The target is a Lachnospiraceae homolog of stage 0 sporulation protein A, or possibly one domain of it: MSDIIIAFPNPGDSKVLRSILIKNGYSIVGVVASGAKAINLCDDIDYGIVICAYQLGDMQYMELSENINESCELLLICSPNKLNEPLSENINFLPMPFKVTELVKKVGEISDKLYYERKRKKKQTERGSKNFLTIQRAKELLIKYKKMTEPQAHKYLQSSSMKNGDTIISTAKKICLLYGGKE

The starting design is a 66-residue minibinder: SEEEEEEEDRLFMLIEQAMEFIADLLMGEESPNLSPEMRRMLRRLFAEFDKAEDEYEARRRARRRQ

The two are predicted to dock like this:
Amino acid sequence: MSDIIIAFPNPGDSKVLRSILIKNGYSIVGVVASGAKAINLCDDIDYGIVICAYQLGDMQYMELSENINESCELLLICSPNKLNEPLSENINFLPMPFKVTELVKKVGEISDKLYYERKRKKKQTERGSKNFLTIQRAKELLIKYKKMTEPQAHKYLQSSSMKNGDTIISTAKKICLLYGGKE
Amino acid sequence: SEEEEEEEDRLFMLIEQAMEFIADLLMGEESPNLSPEMRRMLRRLFAEFDKAEDEYEARRRARRRQ
Repeated sequence: MSDIIIAFPNPGDSKVLRSILIKNGYSIVGVVASGAKAINLCDDIDYGIVICAYQLGDMQYMELSENINESCELLLICSPNKLNEPLSENINFLPMPFKVTELVKKVGEISDKLYYERKRKKKQTERGSKNFLTIQRAKELLIKYKKMTEPQAHKYLQSSSMKNGDTIISTAKKICLLYGGKE
Repeated sequence: SEEEEEEEDRLFMLIEQAMEFIADLLMGEESPNLSPEMRRMLRRLFAEFDKAEDEYEARRRARRRQ
């Protein structure tokens, strides 16, 4: 479920948008009328959606898009006739007029995109943790079968990797194969 | 009573449908045809329904805790 910031100058519009999105299971982190406040809120969250109007009290959507946290997506809501230039590819757009169902669908699409990106990043972090555990196992095997202390096992991994032109993880995997097969 | 709870649940289902209809008027193709006075009235009505629904949800949540 994605966190949402609503950045609209008109509080009546903001209240309607907020109510629709809450009813559809989204968390509203903030409702603001200024781009500066939206940027500040965005810095405190990961993988959020900033839903904004064309013009805020202090800036237009373009400046907002350039200053929000990279992990956040921007959704611009305005009449197409306000756009004098094509939107850059990194700006999501819901043209006015729209139906409530169209708003919910569009936010859902962006939320799915963010969920996928978060899941991909988590997988990369888990891979790093798996590598750490493999290195620890190699050290344990060196301690057990080569009678090393932990600092000696660590230094052995580093030295062997440099000598053979291998990564530390590759060297650790080789040690696990040599001693971890229990034969 | 159970009958009163069912009637209340049905009422707030209708209010939720009405809120969606009002939102479609305010944001949809009919929006340019709304006078400023009508727009203010619709926003006020939406806000009152939203408040009533929040109070309904609070009562329902309190019943489930007990």

The site combines a helical stretch of the target, from Gly12 to Lys23, with a mostly looped segment from Met96 to Val100. It offers nonpolar side chains, including Val16, Phe98 and Val100, alongside the charged Asp13 and Lys23. The binder meets it with two helices and the loop between them. All structures and changes in binding described here are computed, not measured.

## Trial 1: D24S

Asp24, in the binder's first helix, rests against target Lys99 and Val100 and hydrogen-bonds to the Val100 backbone. If D24S is introduced, binding is predicted to weaken, so the starting design stays. The variant cannot be placed reliably on the target, but serine may be too short to reach that backbone.

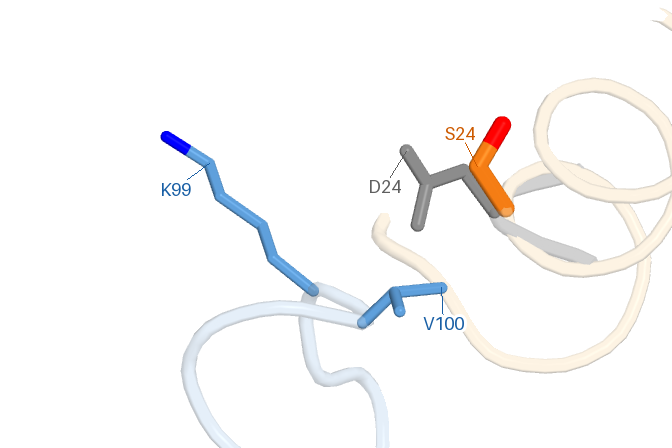
D24S beside target Lys99 and Val100, with the old side chain in gray, the new one in orange and target residues in blue. Here and below, any dashes link polar atoms that lie close in one sampled model; some don't hold up in repeat predictions, and the text doesn't count them.

## Trial 2: M19A and F46Y

Binder Met19, in the first helix, lies against target Lys23, while Phe46, in the second, covers target Val16 and Ser19. Following M19A and F46Y, predicted binding is reduced, and neither edit is kept. The pose is uncertain, and the cost could come from losing methionine's contact, burying a new hydroxyl, or both.

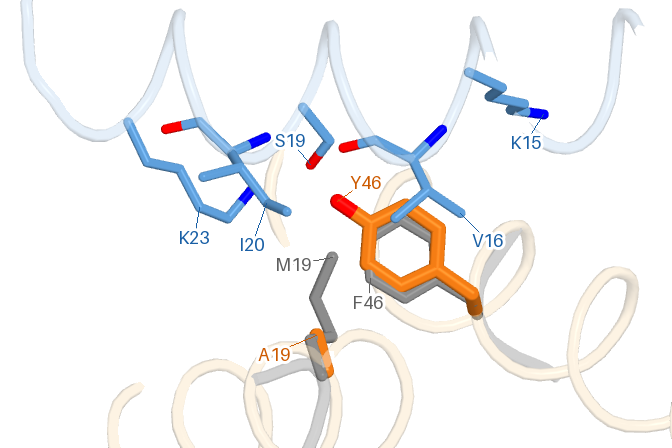
M19A and F46Y laid onto the earlier design's pose, near target Val16, Ser19 and Lys23.

## Trial 3: A23L

Ala23, in the binder's first helix, only grazes target Val16, Ile20 and Val100. Relative to the best design so far, A23L is expected to bind worse and is dropped. No dependable pose emerges. Although the surroundings are nonpolar, they may leave too little room for leucine.

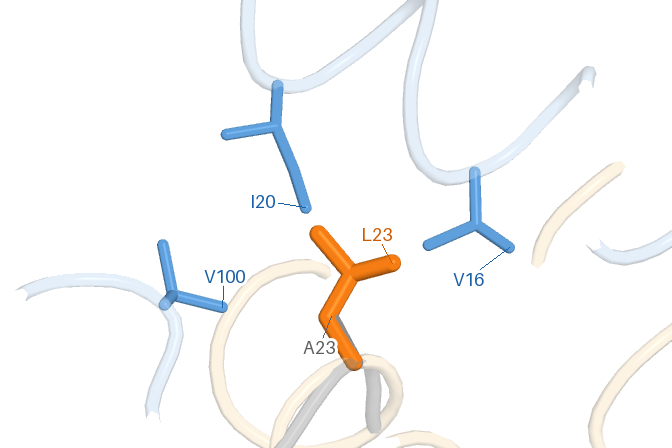
A23L laid onto the earlier design's pose, with target Val16, Ile20 and Val100.

## Trial 4: R43D

Arg43, in the binder's second helix, touches target Gly12 and forms a salt bridge with Asp13. With R43D, the binder is predicted to grip the target less well, so arginine stays. The new contacts are unclear, but a carboxylate would probably turn attraction to Asp13 into repulsion.

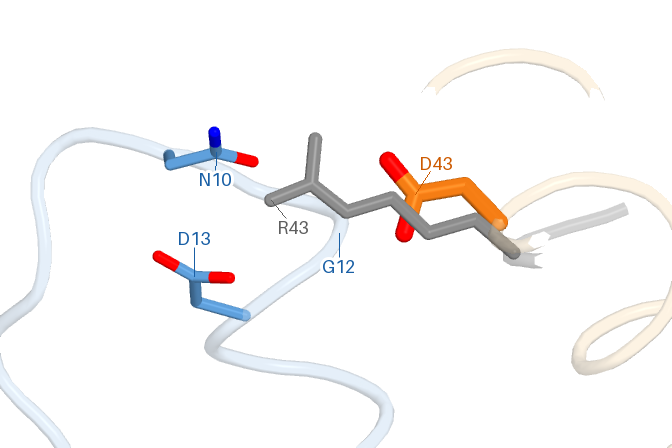
R43D with target Asn10, Gly12 and Asp13.

## Trial 5: E20M and D24N

Binder Glu20, in the first helix, leans on target Val100, whose backbone hydrogen-bonds to binder Asp24. Together, E20M and D24N make the modelled interaction neither stronger nor weaker, and they are not adopted. The variant's placement is unresolved. Asparagine can still accept a hydrogen bond, so both edits may be mild, or their effects may cancel.

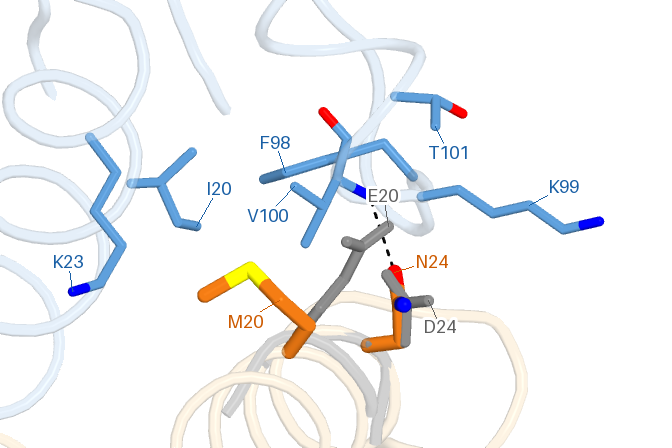
E20M and D24N among target residues including Ile20, Lys99 and Val100.

## Trial 6: E20V

Here binder Glu20, which contacts target Val100, changes alone. The E20V variant is predicted to outperform the starting design and becomes the best design so far. Val20 meets the same target valine, and a compact hydrocarbon probably suits that nonpolar partner better than a charged side chain does.

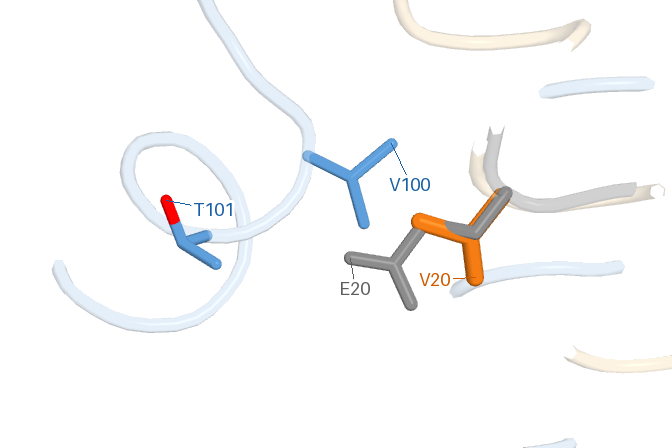
E20V with target Val100 and Thr101.

## Trial 7: L26I and F46A

Binder Leu26, in the first helix, brushes target Val16, while Phe46 sits against Val16 and Ser19. If L26I and F46A are introduced, predicted binding weakens greatly, and both are discarded. There is no trustworthy pose to inspect. Removing the aromatic ring plausibly uncovers Val16, though isoleucine's branching near the backbone could also disturb the helix.

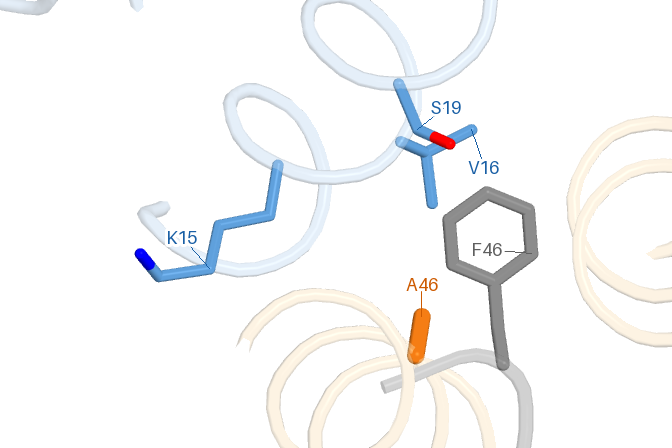
F46A with target Lys15, Val16 and Ser19.

## Trial 8: V20M

The binder's newly adopted Val20 rests on target Val100. Following V20M, computed binding is reduced, so valine is retained. Methionine's contacts are uncertain, but the result suggests that being nonpolar is not enough: a short, rigid side chain may fit better than a long, flexible one.

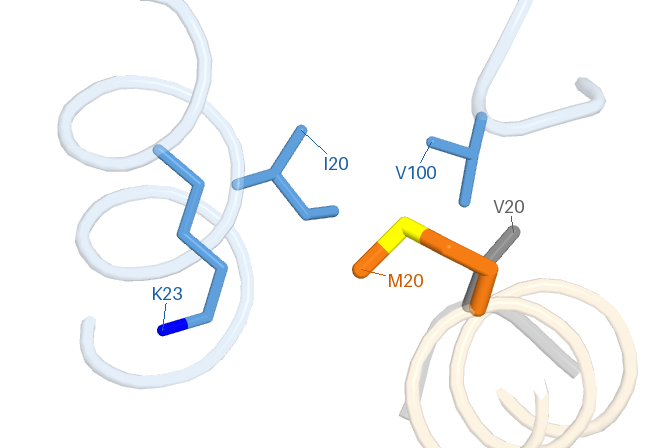
V20M with target Ile20, Lys23 and Val100.

## Trial 9: E29P and R43Y

Glu29, in the binder's loop, lies against target Pro97, and binder Arg43 touches Gly12 and pairs with Asp13. Relative to the best design so far, the variant with E29P and R43Y is expected to bind better, and both edits carry forward.

Pro29 keeps the Pro97 contact and may stiffen the loop. Tyr43 lies across target Gly12, Asp13 and Val16, replacing the salt bridge with a hydrogen bond to Asp13. Its broader packing could repay the lost charge pair, although this trial cannot separate the two edits.

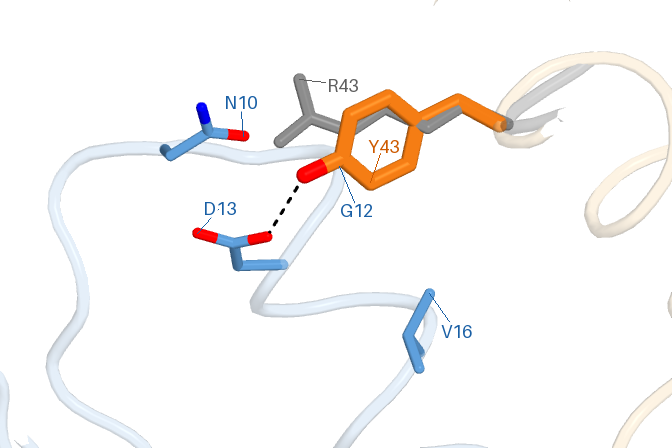
R43Y with target Asn10, Gly12, Asp13 and Val16.

## Trial 10: M27F

Met27, at the end of the binder's first helix, nestles among target Asp13, Val16 and Phe98, and its backbone hydrogen-bonds to that of Phe98. With M27F, the binder is predicted to grip the target better, and the edit is kept. Phe27 preserves these contacts and also reaches target Leu17, suggesting that the ring fills this largely nonpolar recess more completely.

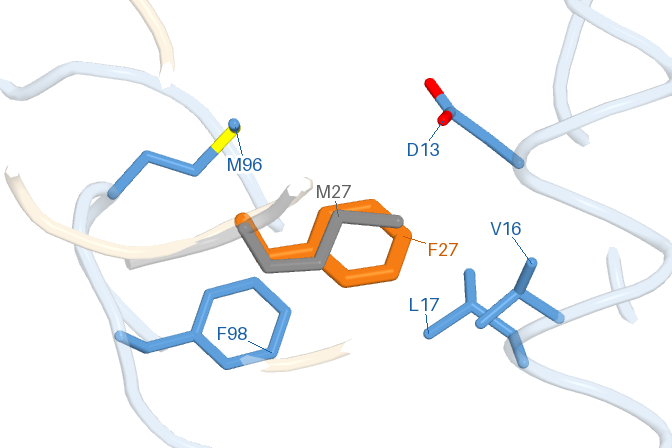
M27F with target Asp13, Val16, Leu17, Met96 and Phe98.

## Trial 11: M13A

Met13, in the binder's first helix, has no consistent contact with the target. M13A leaves the modelled interaction about as strong as in the best design so far and is not adopted. Alanine finds no lasting partner either, as expected for a position outside the interface.

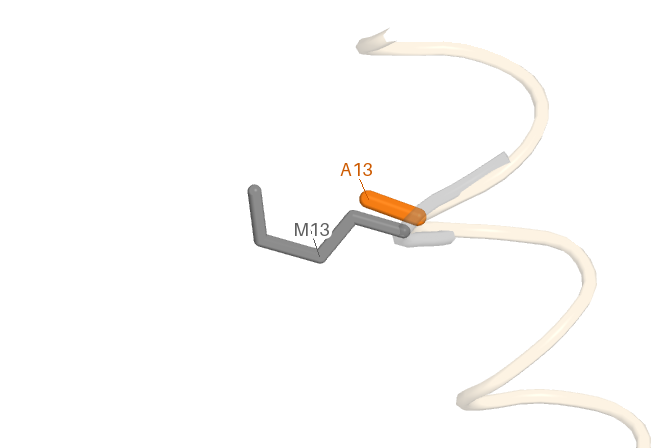
M13A, with no target residue close enough to be drawn.

## Trial 12: E16R

In the best design so far, Glu16 of the first helix only skims target Lys23. The E16R variant is predicted to perform on par with that design, so glutamate stays. Arg16 does settle against Lys23, but the added contact may be offset by bringing two positive charges together.

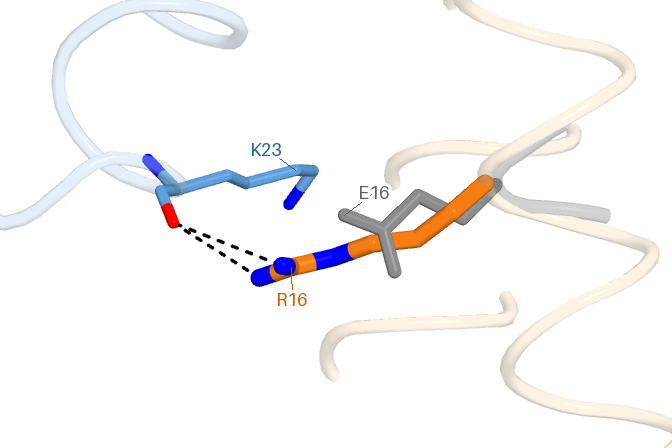
E16R with target Lys23.

## Trial 13: D50P

Asp50, in the binder's second helix, hydrogen-bonds to target Ser19 and forms a salt bridge with Lys23. If D50P is introduced, predicted binding falls sharply, and the edit is rejected. Pro50 loses both interactions and scarcely reaches Ser19. Lacking a backbone amide hydrogen, proline may also distort the helix.

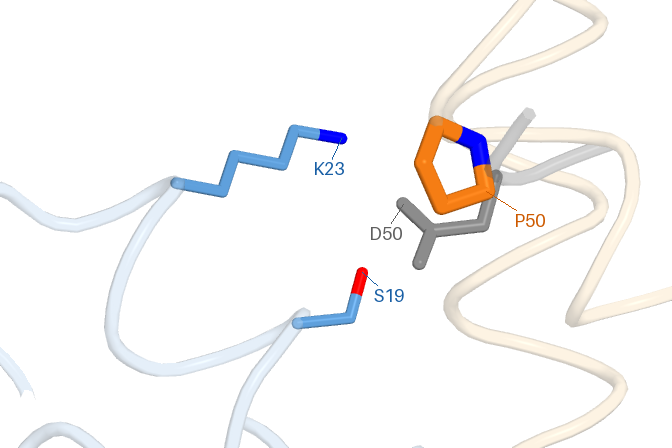
D50P with target Ser19 and Lys23.

## Trial 14: G28S and D50M

Gly28, in the binder's loop, lightly contacts target Pro97 and Phe98, while binder Asp50 engages Ser19 and Lys23. Following G28S and D50M, computed binding is reduced, and neither is kept. Ser28 makes the same faint contacts, whereas Met50 rests on Ser19 without the hydrogen bond or salt bridge. Their loss is the likelier cause, though the loop may also need glycine's flexibility.

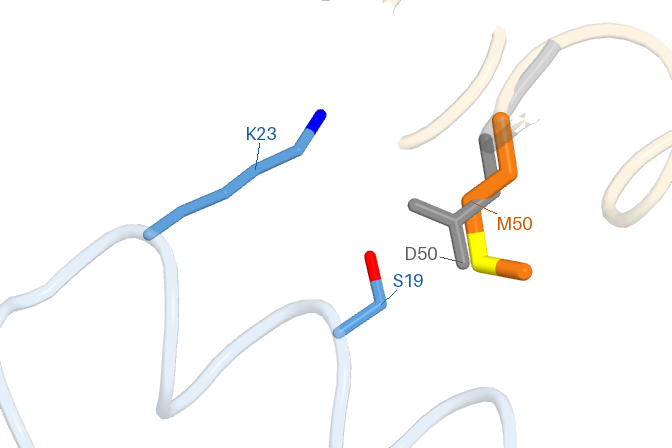
D50M with target Ser19 and Lys23.

## Trial 15: Y43R

Binder Tyr43 covers target Gly12, Asp13 and Val16 and hydrogen-bonds to Asp13. Relative to the best design so far, Y43R is expected to bind worse, so tyrosine remains. Arginine touches Gly12 and restores the Asp13 salt bridge but gives up Val16. Because binder Pro29 is unchanged, this reversal isolates a benefit of tyrosine, probably its combination of packing and hydrogen bonding.

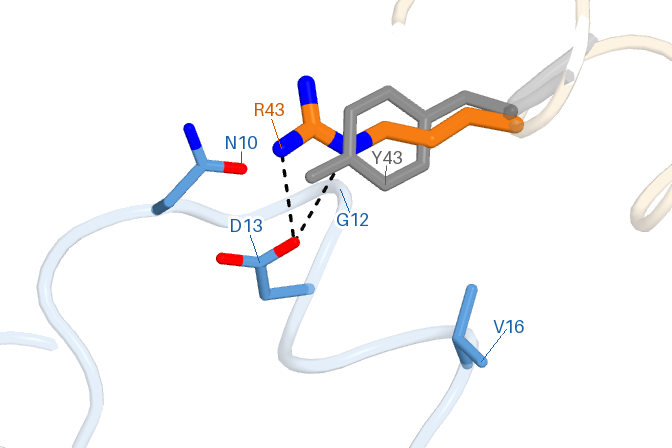
Y43R with target Asn10, Gly12, Asp13 and Val16.

## What the target wants from a binder

The best design overall carries E20V, M27F, E29P and R43Y and is predicted to bind far better than the start, with a confidently modelled interface.

Its sequence is: SEEEEEEEDRLFMLIEQAMVFIADLLFGPESPNLSPEMRRMLYRLFAEFDKAEDEYEARRRARRRQ

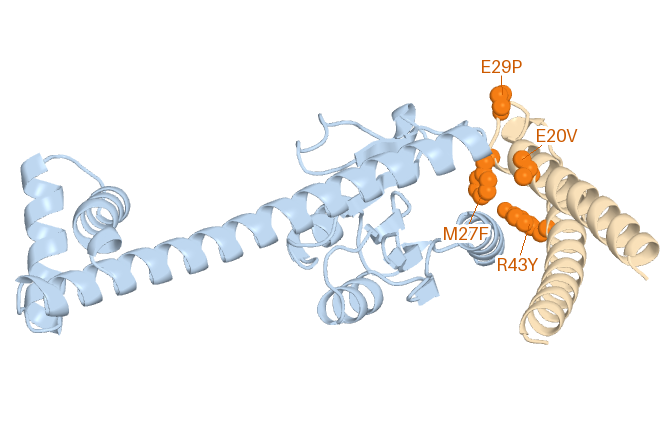
The final complex, with the target in pale blue, the binder in pale orange and side chains that differ from the start as orange spheres.

The predictions favor aromatic binder residues around target Val16: Phe27 reaching Leu17 and Phe98, Tyr43 hydrogen-bonding to Asp13, and probably Phe46, which is changed only in paired edits. Nearby they favor small nonpolar side chains, with Val20 against target Val100 and alanine at binder position 23. Pro29 is compatible with target Pro97, though its own contribution is untested.

Polar contacts flank this core. The favored design keeps Asp24 for the target's Val100 backbone and Asp50 for Ser19 and Lys23, with binder Met19 and Glu53 also meeting that lysine. The predictions argue against methionine in place of Val20, leucine at 23, serine at 24, a negative charge at 43 and, especially, proline at 50.